The surface covered by this binder is a largely helical patch, edged by loops, on an arthropod barrier-to-autointegration factor-like protein. The binder is a 125-residue nanobody that meets it with two loops, CDR2 and CDR3. All structures and binding outcomes described here come from computation, not measurement.

Target: MSNEDDDDSVMSSTSQKHRNFASEPMGDKGVNELAGIGEVLSKRLEAKGFDKAYVVLGQFLVLKKHEELFIDWMKDICSANTKQASECYHCISDWCDEFL

Starting nanobody: QVQLVESGGGVVQTGDSLMLSCTVSGHTDDILLMGWFRQTPRKQREFVAAIFVIVDAEIYGNSVKGRFTVSRDNAKNMVYLRMNSLKPEDTAVYFCAVLSDPAFLSVSDESFDYWGQGTQVTVSS

Structure prediction before any mutation:
């Protein structure tokens, strides 16, 4: 799936969803508000106890902000593809750069 | 209500280590961050370190990264700051603080709900 385009990882990595999330305090936002996480992935994450974005932030911090480890975790926990997991990683990473 | 009591401050020499403790009591069930700030006379409070409680993840300010360690007692009533390789610029009043409202999750001092009285740390040249 994610292999088809290799999506231009260069300049177009920031979607409107990414910018909306990373520009505001996290609050009680659901996990579905993270870039890369749509309805399907959010349901899978919620089923595993990751219903709020700040719980995913917790995991990001446990993995020491290492991108490769976070991507592997997303693939394991909710069957995300590489593109989805990378989008989520960078969304949380940018949020952390601003707020933590 | 959450109540915070710091201890362990004092006068030490450059290069020394010191450990601060904070006893946290009251309504602790909703706490998201437990941590430490410091303040010098001329400046706003500076974030030092915190623990993100739900996973015990450590967060550090840039000026102390690699030198300070934040930790928490498993009984969950104590948070600690071990300060190694102390420098004169670490001289400050150190405050224990907690954040419980996810709406304000950040390391900004304005986001922290409850504060201790502070303990003085003085690092001599």
């Amino acid at each position: 799936m994610s292999n088809e385009d290799d999506d231009d990882s260069v300049m177009s990595s920031t979607s409107q969803k990414h910018r909306n999330f990373a520009s505001e305090p996290m609050g009680d936002k659901g996990v579905n508000e993270l870039a890369g996480i749509g309805e399907v992935l959010s349901k899978r994450l919620e089923a595993k106890g990751f219903d709020k974005a700040y719980v995913v932030l917790g995991q990001f911090l446990v993995l020491k902000k290492h991108e490769e480890l976070f991507i592997d975790w997303m693939k394991d926990i909710c069957s995300a593809n590489t593109k989805q997991a990378s989008e989520c990683y960078h969304c949380i990473s940018d949020w952390c750069d601003e707020f933590l | 209500q959450v109540q915070l009591v710091e201890s362990g401050g004092g006068v030490v020499q450059t290069g020394d280590s010191l450990m601060l403790s904070c006893t946290v009591s009251g309504h602790t069930d909703d706490i998201l961050l437990m941590g430490w700030f410091r303040q010098t006379p001329r400046k706003q409070r500076e974030f030092v370190a915190a623990i993100f409680v739900i996973v015990d993840a450590e967060i550090y300010g840039n000026s102390v990264k690699g030198r300070f360690t934040v930790s928490r007692d498993n009984a969950k009533n104590m948070v600690y700051l071990r300060m190694n390789s102390l420098k004169p610029e670490d001289t400050a009043v150190y405050f224990c603080a907690v954040l419980s409202d996810p709406a304000f999750l950040s390391v900004s001092d304005e986001s922290f709900d409850y504060w201790g009285q502070g303990t003085q740390v003085t690092v001599s040249s």

Residues are numbered sequentially along each chain, not by an antibody scheme. Mutations are always in the binder, and each candidate is made from and compared with the reference, the best design so far.

What does L105T do in CDR3? Predicted binding is reduced. The leucine rests against the target's W95, whereas the threonine candidate has no reliable pose. A shorter, more polar side chain is probably a poor partner for that aromatic ring.

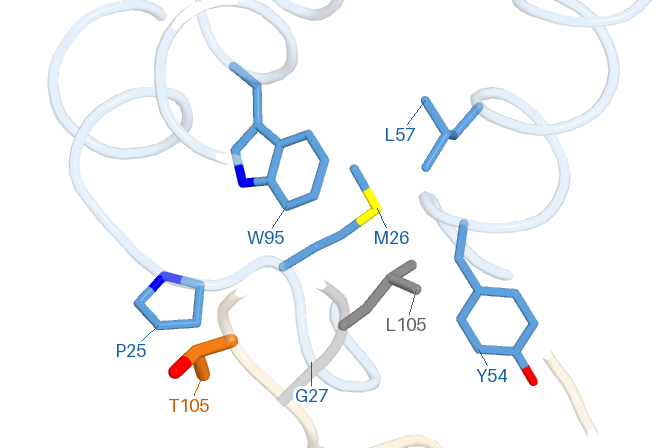
L105T laid onto the reference pose near target Y54, L57 and W95, with the old side chain gray, the new one orange and target residues blue. In every panel, a dashed line is a polar contact in that particular model; only those that persist from model to model count as bonds in the text.

How does V107T, two positions along, fare? It is predicted to boost binding and becomes the reference. Like valine, threonine lies against the target's L100 and shares a main-chain hydrogen bond with target F99. Its hydroxyl adds a bond to the F99 backbone, so the gain likely comes from adding a polar contact while keeping the shape.

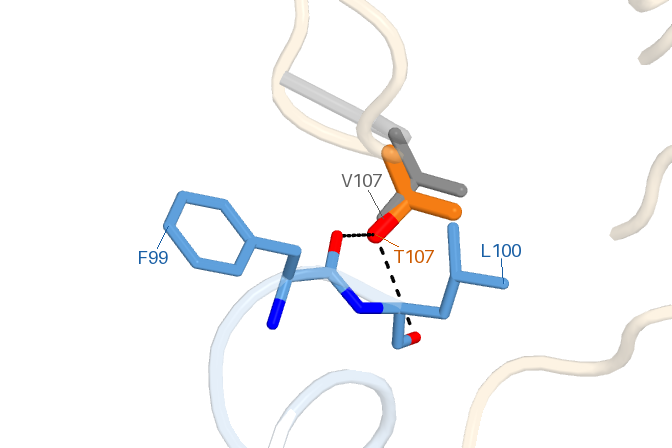
V107T beside target F99 and L100.

What happens with A57L in CDR2? Predicted binding is sharply reduced. The alanine sits against the target's L61, and with leucine the binder cannot be placed with confidence. There may be too little room against this helix for a larger side chain.

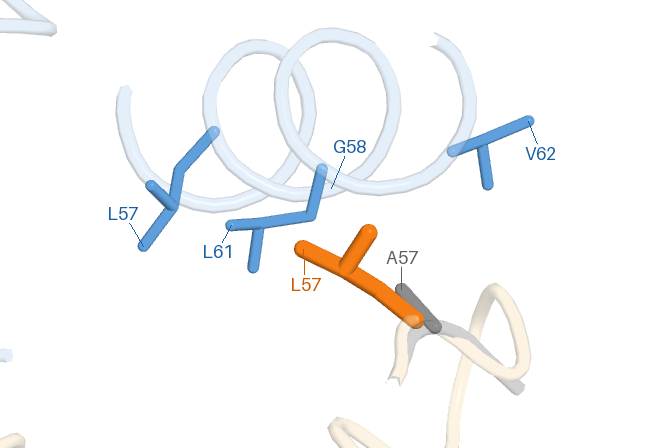
A57L laid onto the reference pose near target G58, L61 and V62.

What about A57V, E58Y and S106T together? They are predicted to diminish binding greatly. In the reference, the binder's A57 touches target L61, S106 touches target F99, and E58 has no lasting contact. The candidate lacks a dependable pose. Crowding at 57 or 106 is plausible, but no single mutation can be blamed.

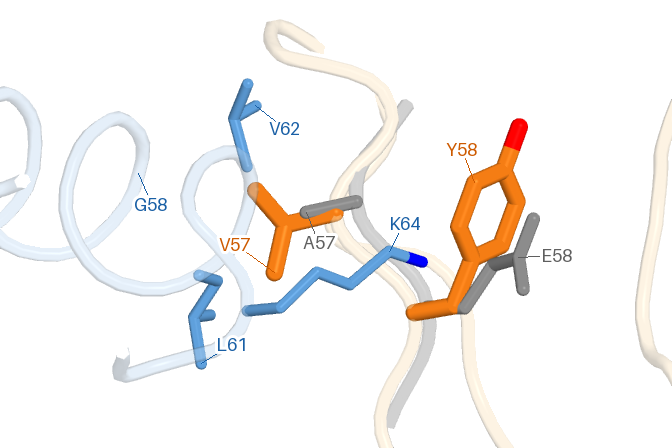
A57V and E58Y laid onto the reference pose near target L61, V62 and K64.

Where does S108R in CDR3 lead? Predicted binding is improved, and the mutation is carried forward. Serine makes no consistent contact, but arginine forms a salt bridge with the target's E98, hydrogen bonds to that residue's backbone and leans on target F99. A long, positive side chain seems well matched to an acid beside an aromatic ring.

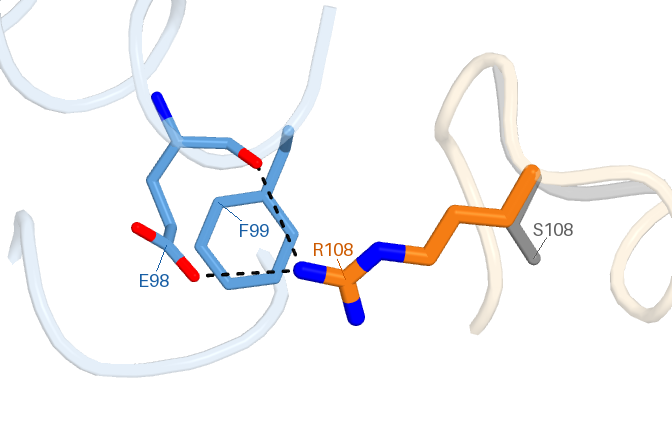
S108R with target E98 and F99.

Does A103Q in CDR3 make a difference? It is predicted to boost binding and joins the reference. Glutamine, like alanine, only grazes the target's P25 and G27. Elsewhere the binder's A57 picks up a contact with target V62, but the contacts offer no clear explanation for the gain.

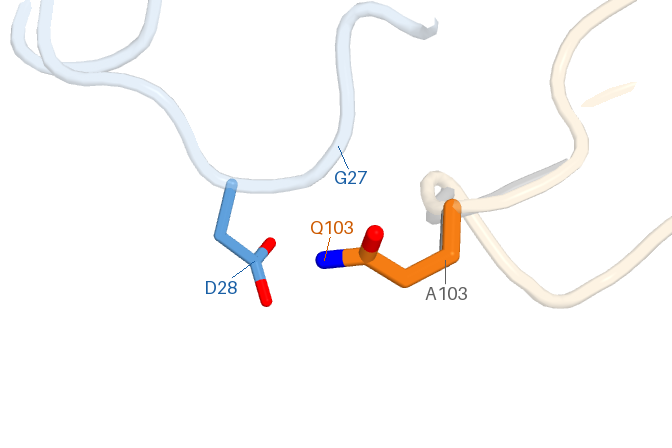
A103Q near target G27 and D28.

What follows from P102I next door? Predicted binding is improved, giving a new reference. Both residues lie against the target's G27 and Y54. Proline's main-chain hydrogen bond with G27 disappears, while the binder's Q103 gains a hydrogen bond to target D28. Removing the rigid ring may let the loop settle differently while preserving hydrophobic contact.

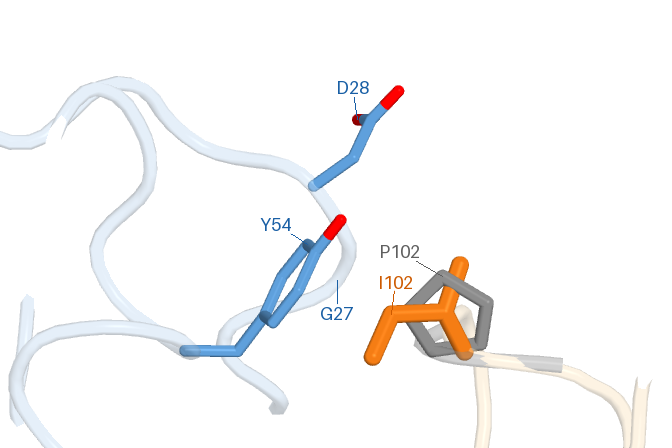
P102I among target G27, D28 and Y54.

How does the design respond to S106F? Predicted binding is greatly reduced. Serine fits against the target's F99, but phenylalanine leaves the pose uncertain. Although two aromatic rings can stack well, this spot may lack space for a second one.

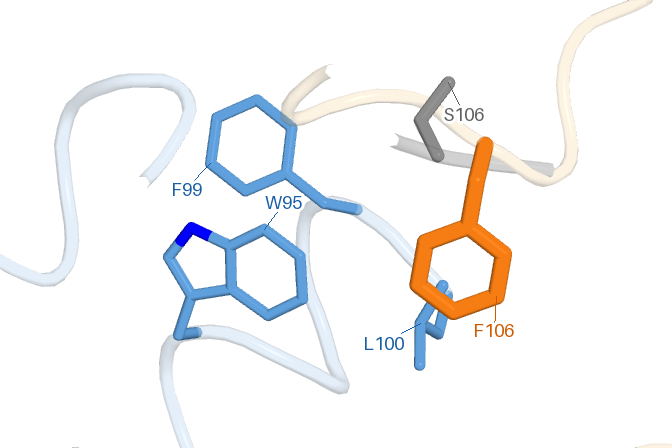
S106F laid onto the reference pose near target W95, F99 and L100.

What comes of combining I54L in CDR2 with S100T and F104K in CDR3? The set is predicted to boost binding, and all three mutations are kept. Leucine retains isoleucine's contact with the target's Y54 and also reaches target V55. Binder positions 100 and 104 make no sustained contact before or after. Broader hydrophobic coverage could explain the gain, though the credit cannot be divided.

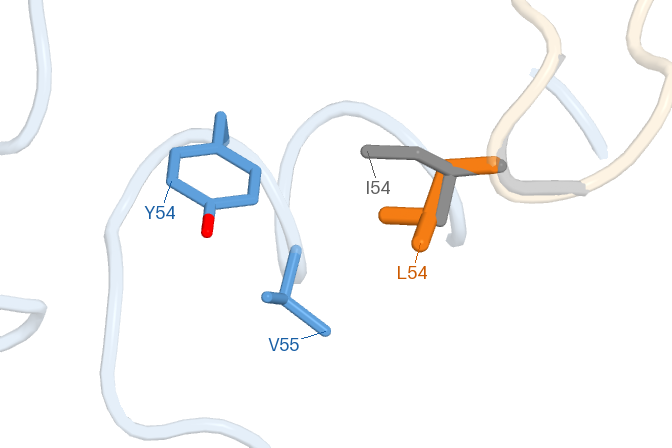
I54L beside target Y54 and V55.

And F52Y and V55T in CDR2, together with L105F? Predicted binding is strongly reduced. The binder's F52 spans target L57, G58 and L61. Tyrosine keeps only G58 of these, while hydrogen bonding to the backbone of target Y54. Threonine preserves valine's contacts with target G58 and V62, and phenylalanine at 105 adds target L57 and L100 to W95. The binder's L54 loses target V55. The new contacts may not make up for lost packing on the helix, though the mutations are not separated.

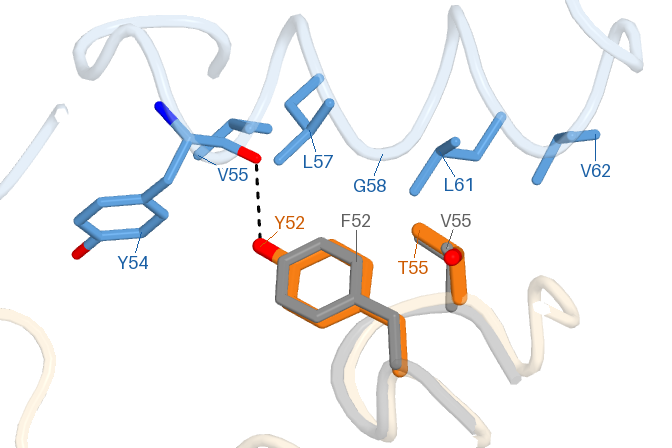
F52Y and V55T facing target Y54, L57, G58, L61 and V62.

What is the effect of L54N, I102S and L105I? Together they are predicted to diminish binding substantially. Asparagine only brushes the target's Y54, V55 and G58. Serine hydrogen bonds to target G27 and D28 but gives up Y54, while isoleucine at 105 still meets target W95. The binder's F52 gains contact with Y54, but Q103 loses its bond to D28, and R108 loses its salt bridge and its contact with target F99. Making both partners of Y54 polar may be costly, although this candidate cannot isolate the cause.

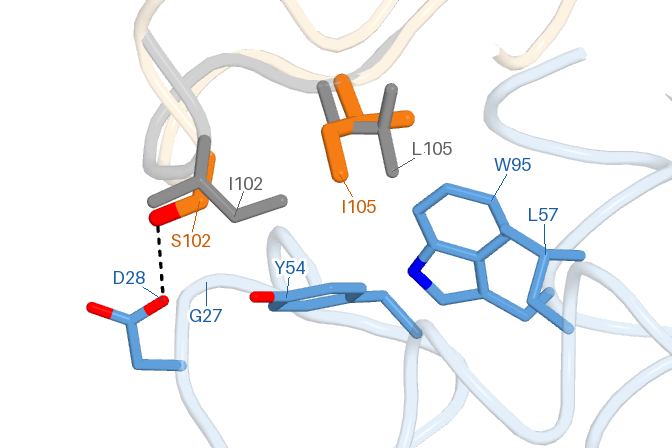
I102S and L105I near target G27, D28, Y54 and W95.

How does I59T in CDR2 play out? Predicted binding is reduced by a wide margin. Isoleucine bridges the target's L61 and L100, and threonine trades both packing contacts for a hydrogen bond to the L100 backbone. At binder position 107 a hydroxyl adds to the packing, whereas here it replaces it, which probably explains the opposite result.

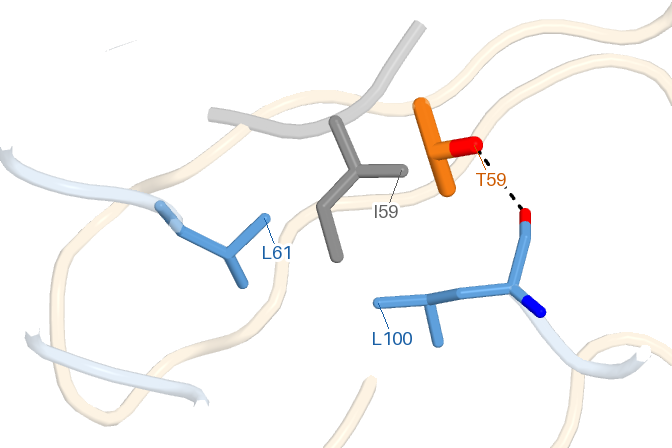
I59T with target L61 and L100.

What does S106I bring? It is predicted to diminish binding severely. In place of serine's contact with the target's F99, there is no trustworthy pose to inspect. Every larger residue tried here, alone or in combination, gives this result, which suggests a tight space.

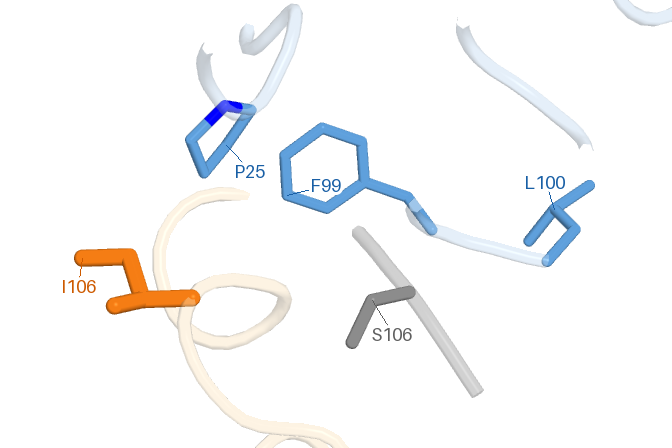
S106I laid onto the reference pose near target P25, F99 and L100.

How does L105V compare with the reference? Predicted binding is reduced. Where leucine packs against the target's W95, valine just skims W95 and F99, and the binder's Q103 loses its bond to target D28. Valine and threonine both fall short despite their different polarity, so reach appears to matter here.

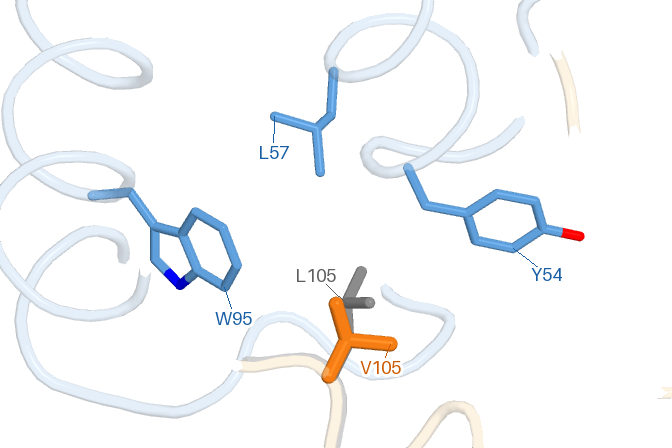
L105V near target Y54, L57 and W95.

What results from F52V, L54E and R108Q? Predicted binding is heavily reduced. Valine holds only target L61 of phenylalanine's three partners. Glutamate loses target Y54 and V55, glutamine loses target E98 and F99, and the bond from binder Q103 to target D28 also goes. Any of these losses could contribute.

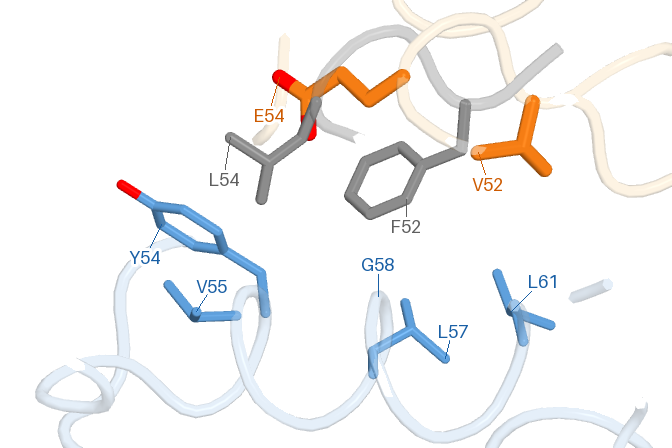
F52V and L54E facing target Y54, V55, L57, G58 and L61.

What does F52M do by itself? It is predicted to diminish binding greatly. Methionine touches the target's G58 but not L57 or L61, and the binder's L54 slips off target V55. Glycine leaves a hollow on a helix, and a flat phenyl ring seems to cover it and the nearby leucines better than a flexible chain does.

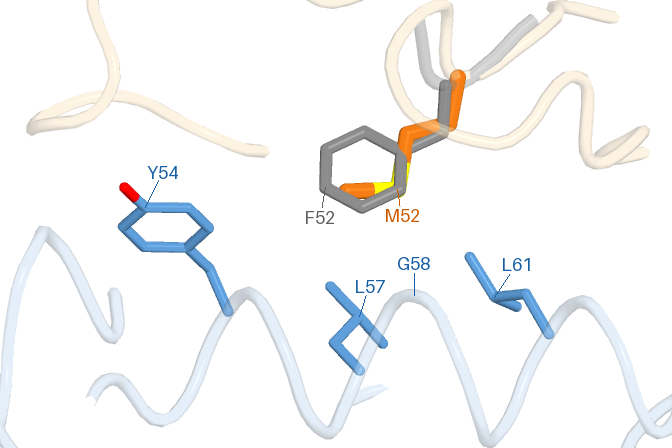
F52M beside target Y54, L57, G58 and L61.

The best design overall carries I54L, S100T, P102I, A103Q, F104K, V107T and S108R. Its predicted binding is greatly improved over the start, and its interface is modelled with confidence.

Final nanobody: QVQLVESGGGVVQTGDSLMLSCTVSGHTDDILLMGWFRQTPRKQREFVAAIFVLVDAEIYGNSVKGRFTVSRDNAKNMVYLRMNSLKPEDTAVYFCAVLTDIQKLSTRDESFDYWGQGTQVTVSS

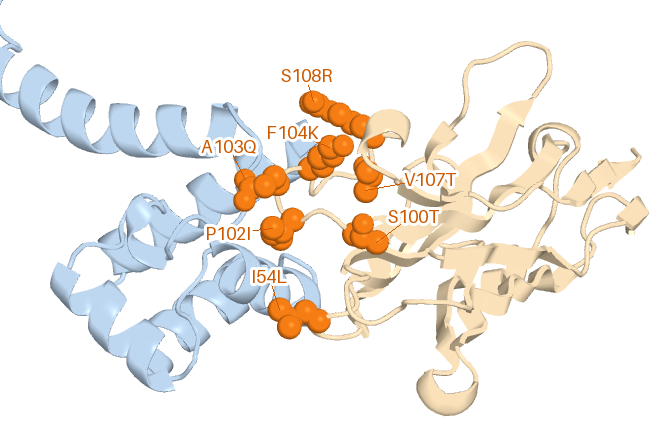
The final complex, with the target pale blue, the binder pale orange and side chains that differ from the start as orange spheres.

The predictions favor a hydrophobic core with polar contacts at its edge. In CDR2, they favor phenylalanine at 52 over target L57, G58 and L61, and isoleucine at 59 between target L61 and L100. Binder L54 and V55 extend the cover to target Y54, V55 and V62, though their roles are seen only in combined mutations. In CDR3, they favor isoleucine at 102 against target G27 and Y54, and leucine at 105 to reach target W95.

Around that core, the favored residues are glutamine at 103 toward target D28, arginine at 108 toward target E98 and F99, and threonine at 107, whose hydroxyl bonds to the backbone of target L100 in the final model. The predictions argue against enlarging the binder's A57 or S106, shortening L105, replacing F52, or giving up hydrophobic packing in exchange for a hydrogen bond at 59.